# Editing a nanobody against a DUF2478 domain-containing protein

The starting nanobody covers a patch formed by two helical stretches and nearby loops on its target, a DUF2478 domain-containing protein from Entomomonas. All structures and binding outcomes here are computed, not measured. Residues are numbered sequentially along each chain, without an antibody numbering scheme.

Target sequence: MKNSNVDIATIMHRGDGEYDWLIREFVNELTTAGWNVQGLLTKRSRNPMIIYNLNDNQEFIISQQLGKQSLSCSLDLGELAAAAFVLRKALAEKADLVIVNRFGTAEAEGKGFIAEMLALMNEGIPILTLTNIKYLTQWNEFTGGLAVELKPNKQALHDWFKRIKNIL

Starting nanobody: QVQLQESGGGLVQPGGSLRLSCTASESILTLLSLGWYRQISGKERELVARINIQKNRIDYSDSVKGRFTITRDNTKNTVYLQMNSLKRGDTAVYYCNAVFYEESYLVQIWGQGTQVTVSS

The predicted pose of the binder on its target:
Amino acid sequence: MKNSNVDIATIMHRGDGEYDWLIREFVNELTTAGWNVQGLLTKRSRNPMIIYNLNDNQEFIISQQLGKQSLSCSLDLGELAAAAFVLRKALAEKADLVIVNRFGTAEAEGKGFIAEMLALMNEGIPILTLTNIKYLTQWNEFTGGLAVELKPNKQALHDWFKRIKNIL
Amino acid sequence: QVQLQESGGGLVQPGGSLRLSCTASESILTLLSLGWYRQISGKERELVARINIQKNRIDYSDSVKGRFTITRDNTKNTVYLQMNSLKRGDTAVYYCNAVFYEESYLVQIWGQGTQVTVSS
């Protein structure tokens, strides 16, 4: 029996920022071993939200007001479009693993990086993200129950990566 | 324990060539990556060239692209670094490096290094 045709995983979190460091370290280890890992991580969760490109540390400043009545969203949309381009470039390069910083409020509403995540999934490119436990239902609906939930430690991350790459 | 043995270093004039070899004590097909780093005196080790064994993908540092070529011979468990058009700035100790999984942990191992000196 195969594990999955779609390799998408998340660590569930309850607090802000508690596992970003773990994902950063995991990415560094894979890159040292010669894997092409691309994507976004969160530098600051709010006031304002700042995310960054894993490979060049370019930052994108995202307003925390998405989904509110104040849609000064031309600035937020520009920053989101620039961040989304990181994910589209990862798709074009056929990255070995793509990190999406969060499945959060925007993604739970069908916005944010959902389109980019679907495109990566359709091309069979593995995705690792962080999901607030309060969006568990939306996460399961989005992934069709095919996602793997990982414990927040390096052993679980590496065991997952070994499995999806068929490394013994 | 996987062990790495380098050879092929030496003294060469600018513009010359050298070929480094690195032989693993076990099959290189069980490794994730195999390649070379170098340490220029007074600096940190830096990547020169690396093969990701699983993807058969090669990475070169920008400073050696077009001049150095990494190849492998799976039957001899050996990786080679052909260094052409050598420059004085290529003078360094060159270390073979392998990365592999031990259980759920990535492990790096290093050879003892081989000196390459580019001097007129």

The binder's CDR1 and CDR2 meet the target where the helix containing T32 and A33 runs into the loop of G34 and W35. CDR3 reaches the target's other helix, around H158 and K162. Each candidate is built from, and compared with, the best design so far, called the incumbent.

## 1. Positions 103 and 104

What verdict would you give E to W at position 103 with S to R at position 104? Unfavourable: predicted binding goes down, and the starting design stays.

In CDR3, position 103 keeps its backbone hydrogen bond to target K162. R104 replaces serine's hydrogen bond to target D159 with a salt bridge. That looks attractive, so the contacts do not explain the decline.

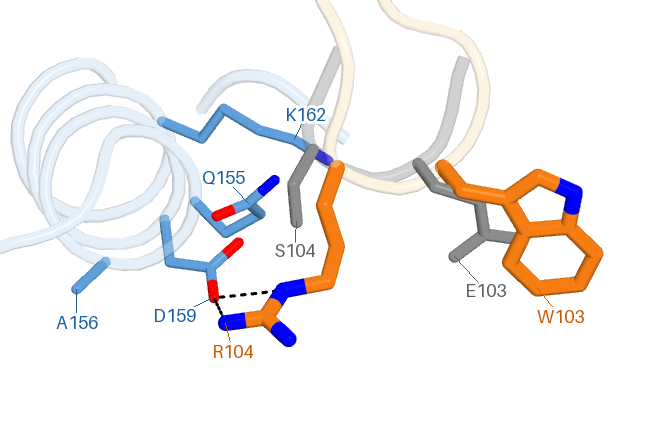
S to R at 104 and E to W at 103 near target Q155, D159 and K162, with old side chains gray, new ones orange and target residues blue. Only one of the repeated predictions is pictured each time, with dashes for its possible hydrogen bonds; the discussion ignores those that don't recur across predictions.

## 2. Position 59

Should D to A at position 59 be avoided? No, it boosts predicted binding, and this candidate becomes the incumbent.

The CDR2 aspartate only grazes target G34, and alanine makes no lasting contact. Removing a charge from the rim may help, but no new interaction accounts for the gain.

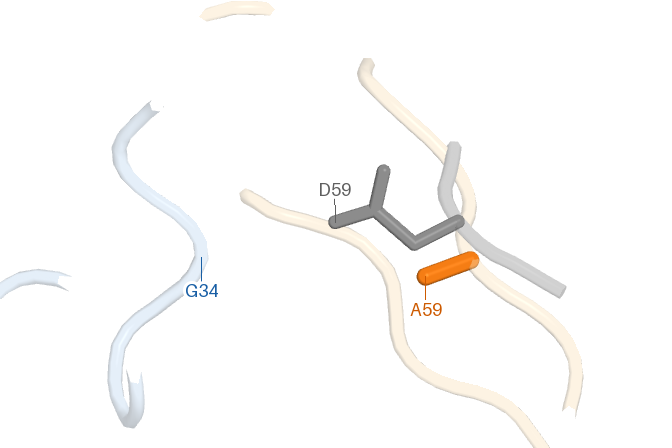
D to A at 59, with target G34.

## 3. Positions 32, 101 and 106

How does a candidate with L to F at position 32, Y to A at position 101 and L to I at position 106 compare with the incumbent? It is predicted to bind far more weakly and is set aside.

Previously, binder L32 rested on target A33 and I167, while Y101 and L106 lay against target H158. Now the nanobody sits differently, with F32 against target V6, M121 and N122, and I106 against M121 and T143. Losing the tyrosine ring could have unseated it, though the edits cannot be separated.

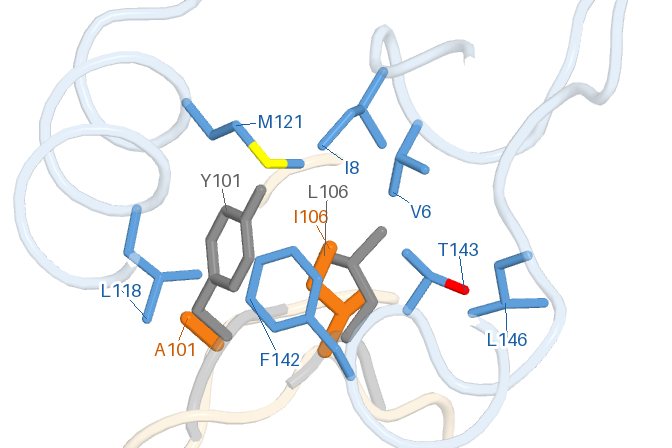
L to I at 106 and Y to A at 101, with the old binder laid onto the new pose near target L118, M121, F142 and T143.

## 4. Positions 50 and 52

What happens with R to Y at position 50 and N to L at position 52? Predicted binding deteriorates sharply, so the incumbent stays.

These CDR2 residues had hydrogen-bonded to the target backbone, R50 at T32 and N52 at A33 and G34. The candidate has no reliable docking arrangement. Leucine's side chain cannot hydrogen-bond and tyrosine lacks arginine's flexible reach, so either edit could contribute.

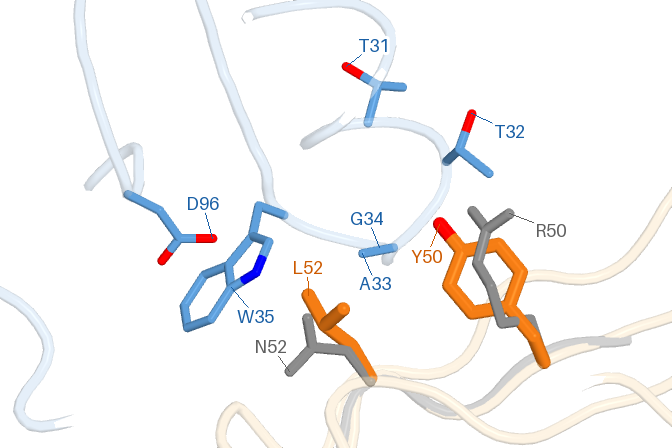
R to Y at 50 and N to L at 52, laid onto the earlier pose beside target T32, A33 and G34.

## 5. Position 50

Does R to T at position 50 reduce affinity? Yes, computed affinity decreases, and the edit is dropped.

Threonine is probably too short to reach the backbone of target T32, and it finds no other steady partner. Binder R57 also loses its hydrogen bond to target G34, suggesting that the arginine at 50 helps position the rest of CDR2.

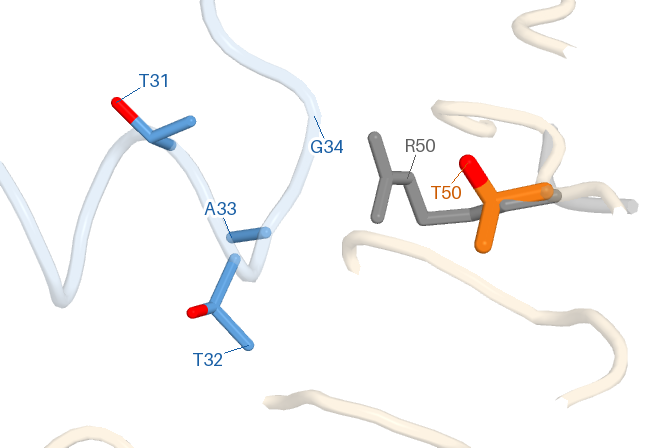
R to T at 50, with target T31 through G34.

## 6. Position 101

What is your verdict on Y to R at position 101? Strongly unfavourable: modelled binding falls steeply, and tyrosine stays.

This CDR3 tyrosine hydrogen-bonds to target H158 and nestles against H158, K162 and I167. With arginine, the model cannot place the binder confidently. A flexible, charged chain seems a poor substitute for the aromatic ring.

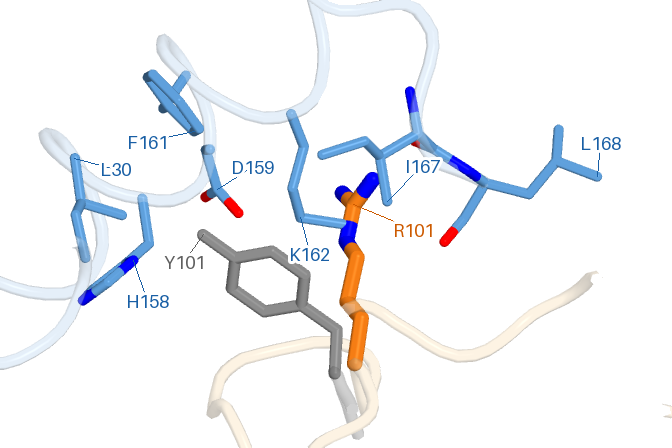
Y to R at 101, laid onto the earlier pose near target H158, K162 and I167.

## 7. Position 101

Should Y to K at position 101 be avoided? Yes, predicted binding drops heavily, and the incumbent stands.

Again no dependable pose emerges. Lysine lacks tyrosine's flat packing surface and would put positive charge near target K162. Together, these single edits suggest that the site relies on tyrosine's shape and chemistry.

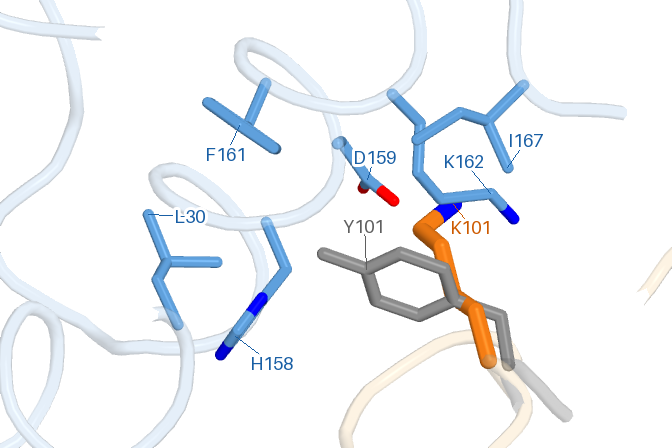
Y to K at 101, laid onto the earlier pose near target H158, K162 and I167.

## 8. Positions 52 and 103

How does N to V at position 52 with E to I at position 103 compare with the incumbent? The candidate is expected to bind much more weakly and is discarded.

V52 still touches target G34 but loses asparagine's hydrogen bonds, while I103 keeps the backbone bond to target K162. Binder L32 and S33 leave target A33. Binder Q54 gains a hydrogen bond to the backbone of target K165, but binder K55 approaches that same lysine, a possible repulsion. The interface seems to have shifted.

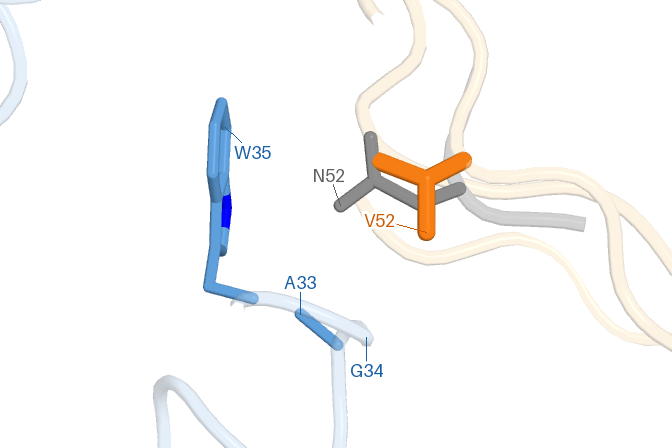
N to V at 52, with target A33, G34 and W35.

## 9. Positions 52 and 108

What happens with N to H at position 52 and Q to S at position 108? Predicted binding stays about level, and the incumbent is kept.

H52 gives up the backbone hydrogen bonds but lies against target G34 and W35. S108, in CDR3, loses a faint touch on target T32. Binder L32 and S33 again leave target A33, and binder Q54 leaves W35. Histidine's packing may compensate, and asparagine's bonds appear not to be indispensable.

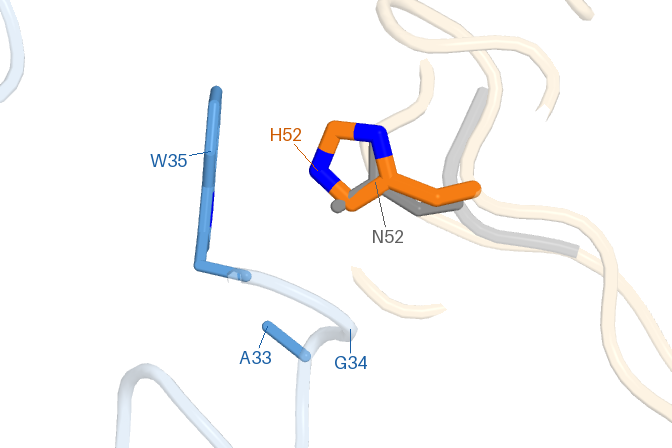
N to H at 52, with target A33, G34 and W35.

## 10. Position 33

Does S to V at position 33 reduce affinity? Yes, predicted affinity decreases greatly, so serine stays.

Valine still touches target A33 from CDR1, but its neighbours suffer. Binder L32 leaves that alanine, R50 and N52 lose hydrogen bonds to target T32 and A33 respectively, and binder K55 nears target K165. The branched side chain probably crowds a close fit against the helix end.

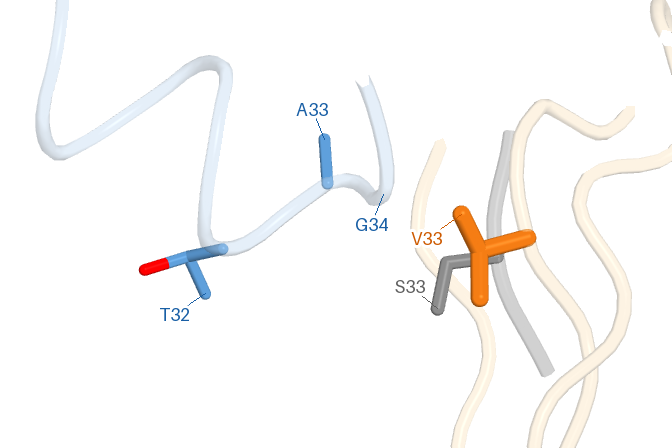
S to V at 33, with target T32, A33 and G34.

## 11. Positions 99, 101 and 106

What verdict would you give V to N at position 99, Y to F at position 101 and L to S at position 106? Very unfavourable: computed binding goes far down, and none is kept.

No trustworthy pose remains. These CDR3 edits remove the hydroxyl that bonds to target H158, shorten the leucine lying on target E29 and H158, and add polarity beside target A33. Any of them could matter.

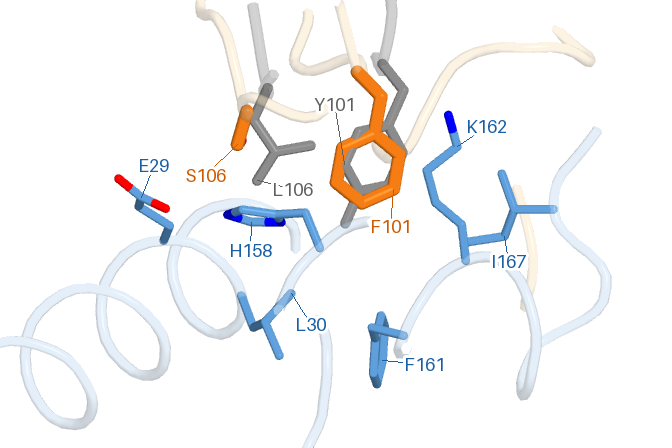
Y to F at 101 and L to S at 106, with target E29, H158, K162 and I167.

## 12. Positions 32 and 104

Should L to Y at position 32 with S to N at position 104 be avoided? Yes, predicted binding drops a long way, leaving the incumbent in place.

The binder's placement becomes uncertain. Tyrosine may be too bulky where leucine met target A33 and I167, or asparagine may disturb serine's fit against target Q155 and D159.

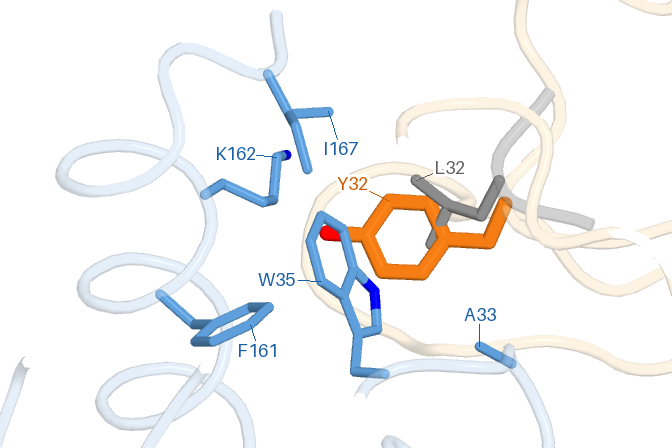
L to Y at 32, with target A33, W35 and I167.

## 13. Positions 54 and 103

How does Q to R at position 54 with E to G at position 103 compare with the incumbent? The candidate is predicted to bind more tightly, and both edits are carried forward.

In CDR2, R54 keeps glutamine's contact with target W35 and adds hydrogen bonds to the backbone of target K165 and N166. G103 preserves the bond to target K162, which needs no side chain. Arginine's reach is a plausible cause, though glycine may contribute.

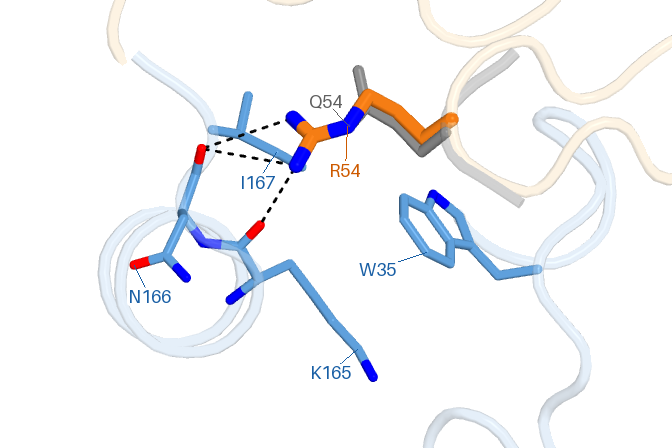
Q to R at 54, with target W35, K165, N166 and I167.

## 14. Positions 57, 99 and 101

What happens with R to H at position 57, V to F at position 99 and Y to A at position 101? Modelled binding deteriorates severely, and the incumbent holds.

The model finds no convincing arrangement. The edits remove the CDR2 arginine that bonded to target G34 and D96, add bulk beside target A33 and strip away the ring lying on target H158. Their individual effects are unknown.

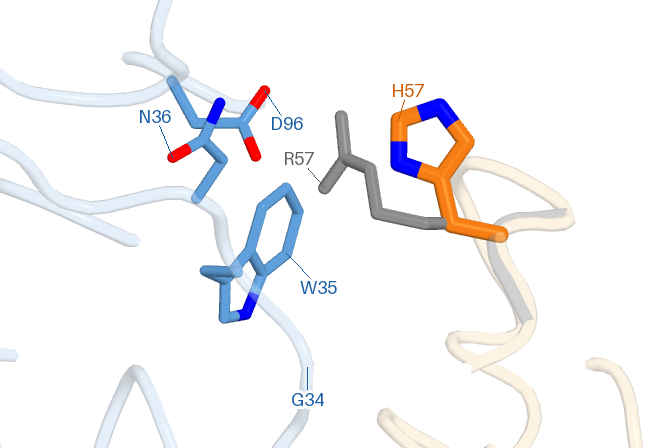
R to H at 57, laid onto the earlier pose near target G34, N36 and D96.

## 15. Positions 32, 55 and 59

Do L to E at position 32, K to T at position 55 and A to D at position 59 reduce affinity? No, predicted affinity increases, making this candidate the incumbent.

E32 keeps contact with target I167 but not A33. T55 stays on target W35, and the restored D59 brushes target G34. Binder K55 and R57 no longer supply salt bridges to target D96. Instead, R57 meets target N36, R54 reaches target I167 and R50 hydrogen-bonds to the backbone of target T31. CDR2 may be better seated, but no single edit can be credited.

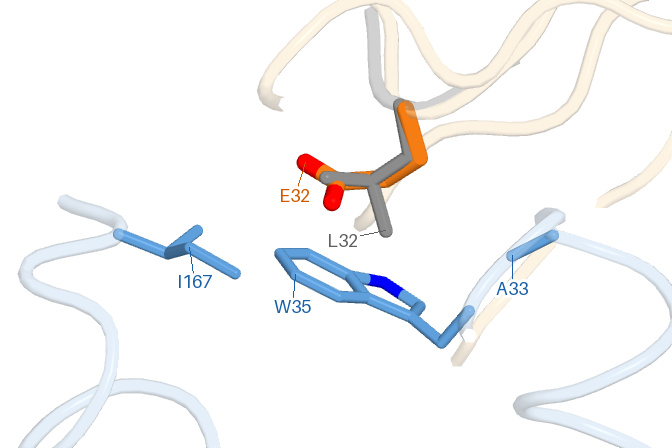
L to E at 32, with target A33, W35 and I167.

## 16. Positions 52, 101 and 105

What is your verdict on N to F at position 52, Y to F at position 101 and Y to W at position 105? Strongly unfavourable: expected binding plunges, and the incumbent stays.

No pose is reliable. The phenylalanines cannot reproduce the hydrogen bonds to target A33, G34 and H158, which may explain the decline. Binder Y105 had no steady contact, although tryptophan there could reshape CDR3.

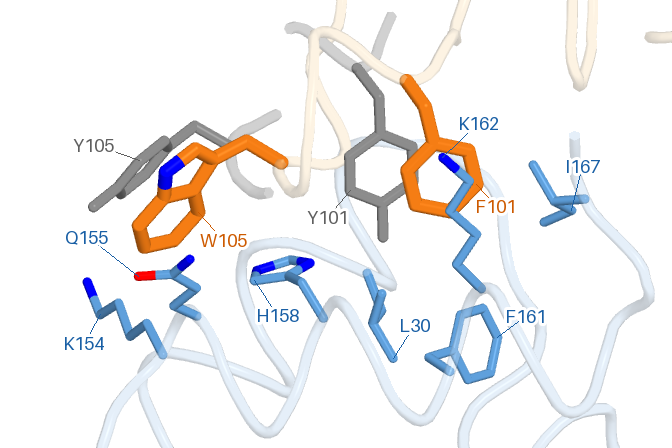
Y to F at 101 and Y to W at 105, with target Q155, H158, K162 and I167.

## 17. Position 50

Should R to T at position 50 be avoided in this incumbent? Yes, predicted binding drops, so arginine stays.

R50 here hydrogen-bonds to the backbone of target T31 and rests on T32 and G34. Threonine keeps none of this. Seeing the same decline in two backgrounds strengthens the inference that reach matters here.

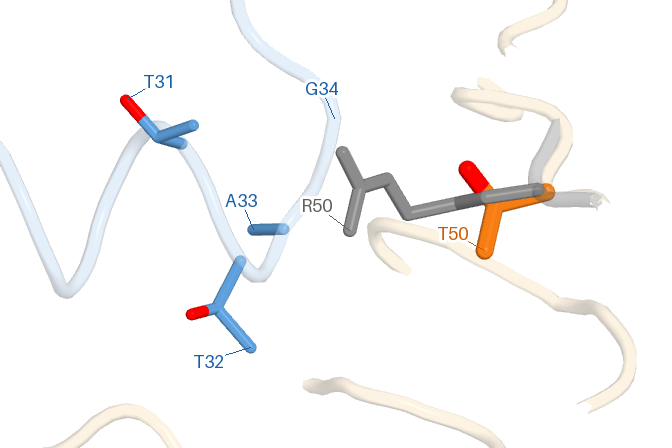
R to T at 50, with target T31 through G34.

## What this target wants

The best design is candidate 15, predicted to bind far better than the start, with a confidently modelled interface. Its net edits are L to E at position 32, Q to R at 54, K to T at 55 and E to G at 103.

Final nanobody: QVQLQESGGGLVQPGGSLRLSCTASESILTLESLGWYRQISGKERELVARINIRTNRIDYSDSVKGRFTITRDNTKNTVYLQMNSLKRGDTAVYYCNAVFYEGSYLVQIWGQGTQVTVSS

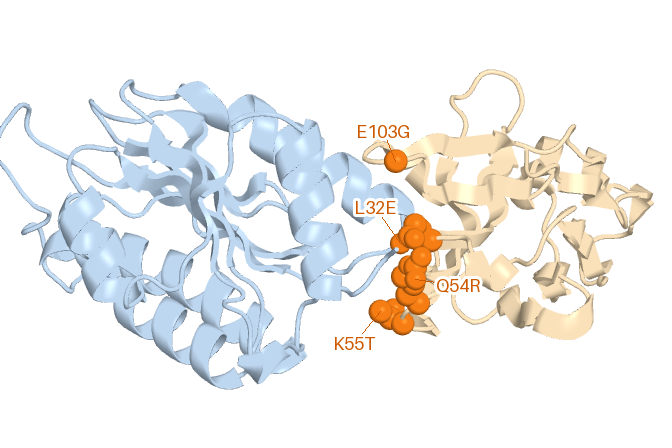
The final complex, with the target pale blue, the binder pale orange and side chains that differ from the start as orange spheres.

The predictions favor a binder with tyrosine at 101 against target H158, K162 and I167, a small serine at 33 against target A33, and a long arginine at 50 reaching the target's backbone. Single edits support these choices: avoid positive charge at 101, branched bulk at 33 and shortening at 50.

Evidence elsewhere comes from combined edits. It favors a polar residue at binder position 52, with asparagine retained and histidine apparently tolerated, and R54 and T55 against target W35. In CDR3, the best design keeps S104 bonded to target D159 and L106 against target E29 and H158, while position 103 binds through its backbone and accepts glycine. Aromatics at binder position 32 and hydrophobic residues at 52 appear only in much poorer candidates. Salt bridges to target D96 seem dispensable, and the predictions lean towards close packing and hydrogen bonds to the target's backbone.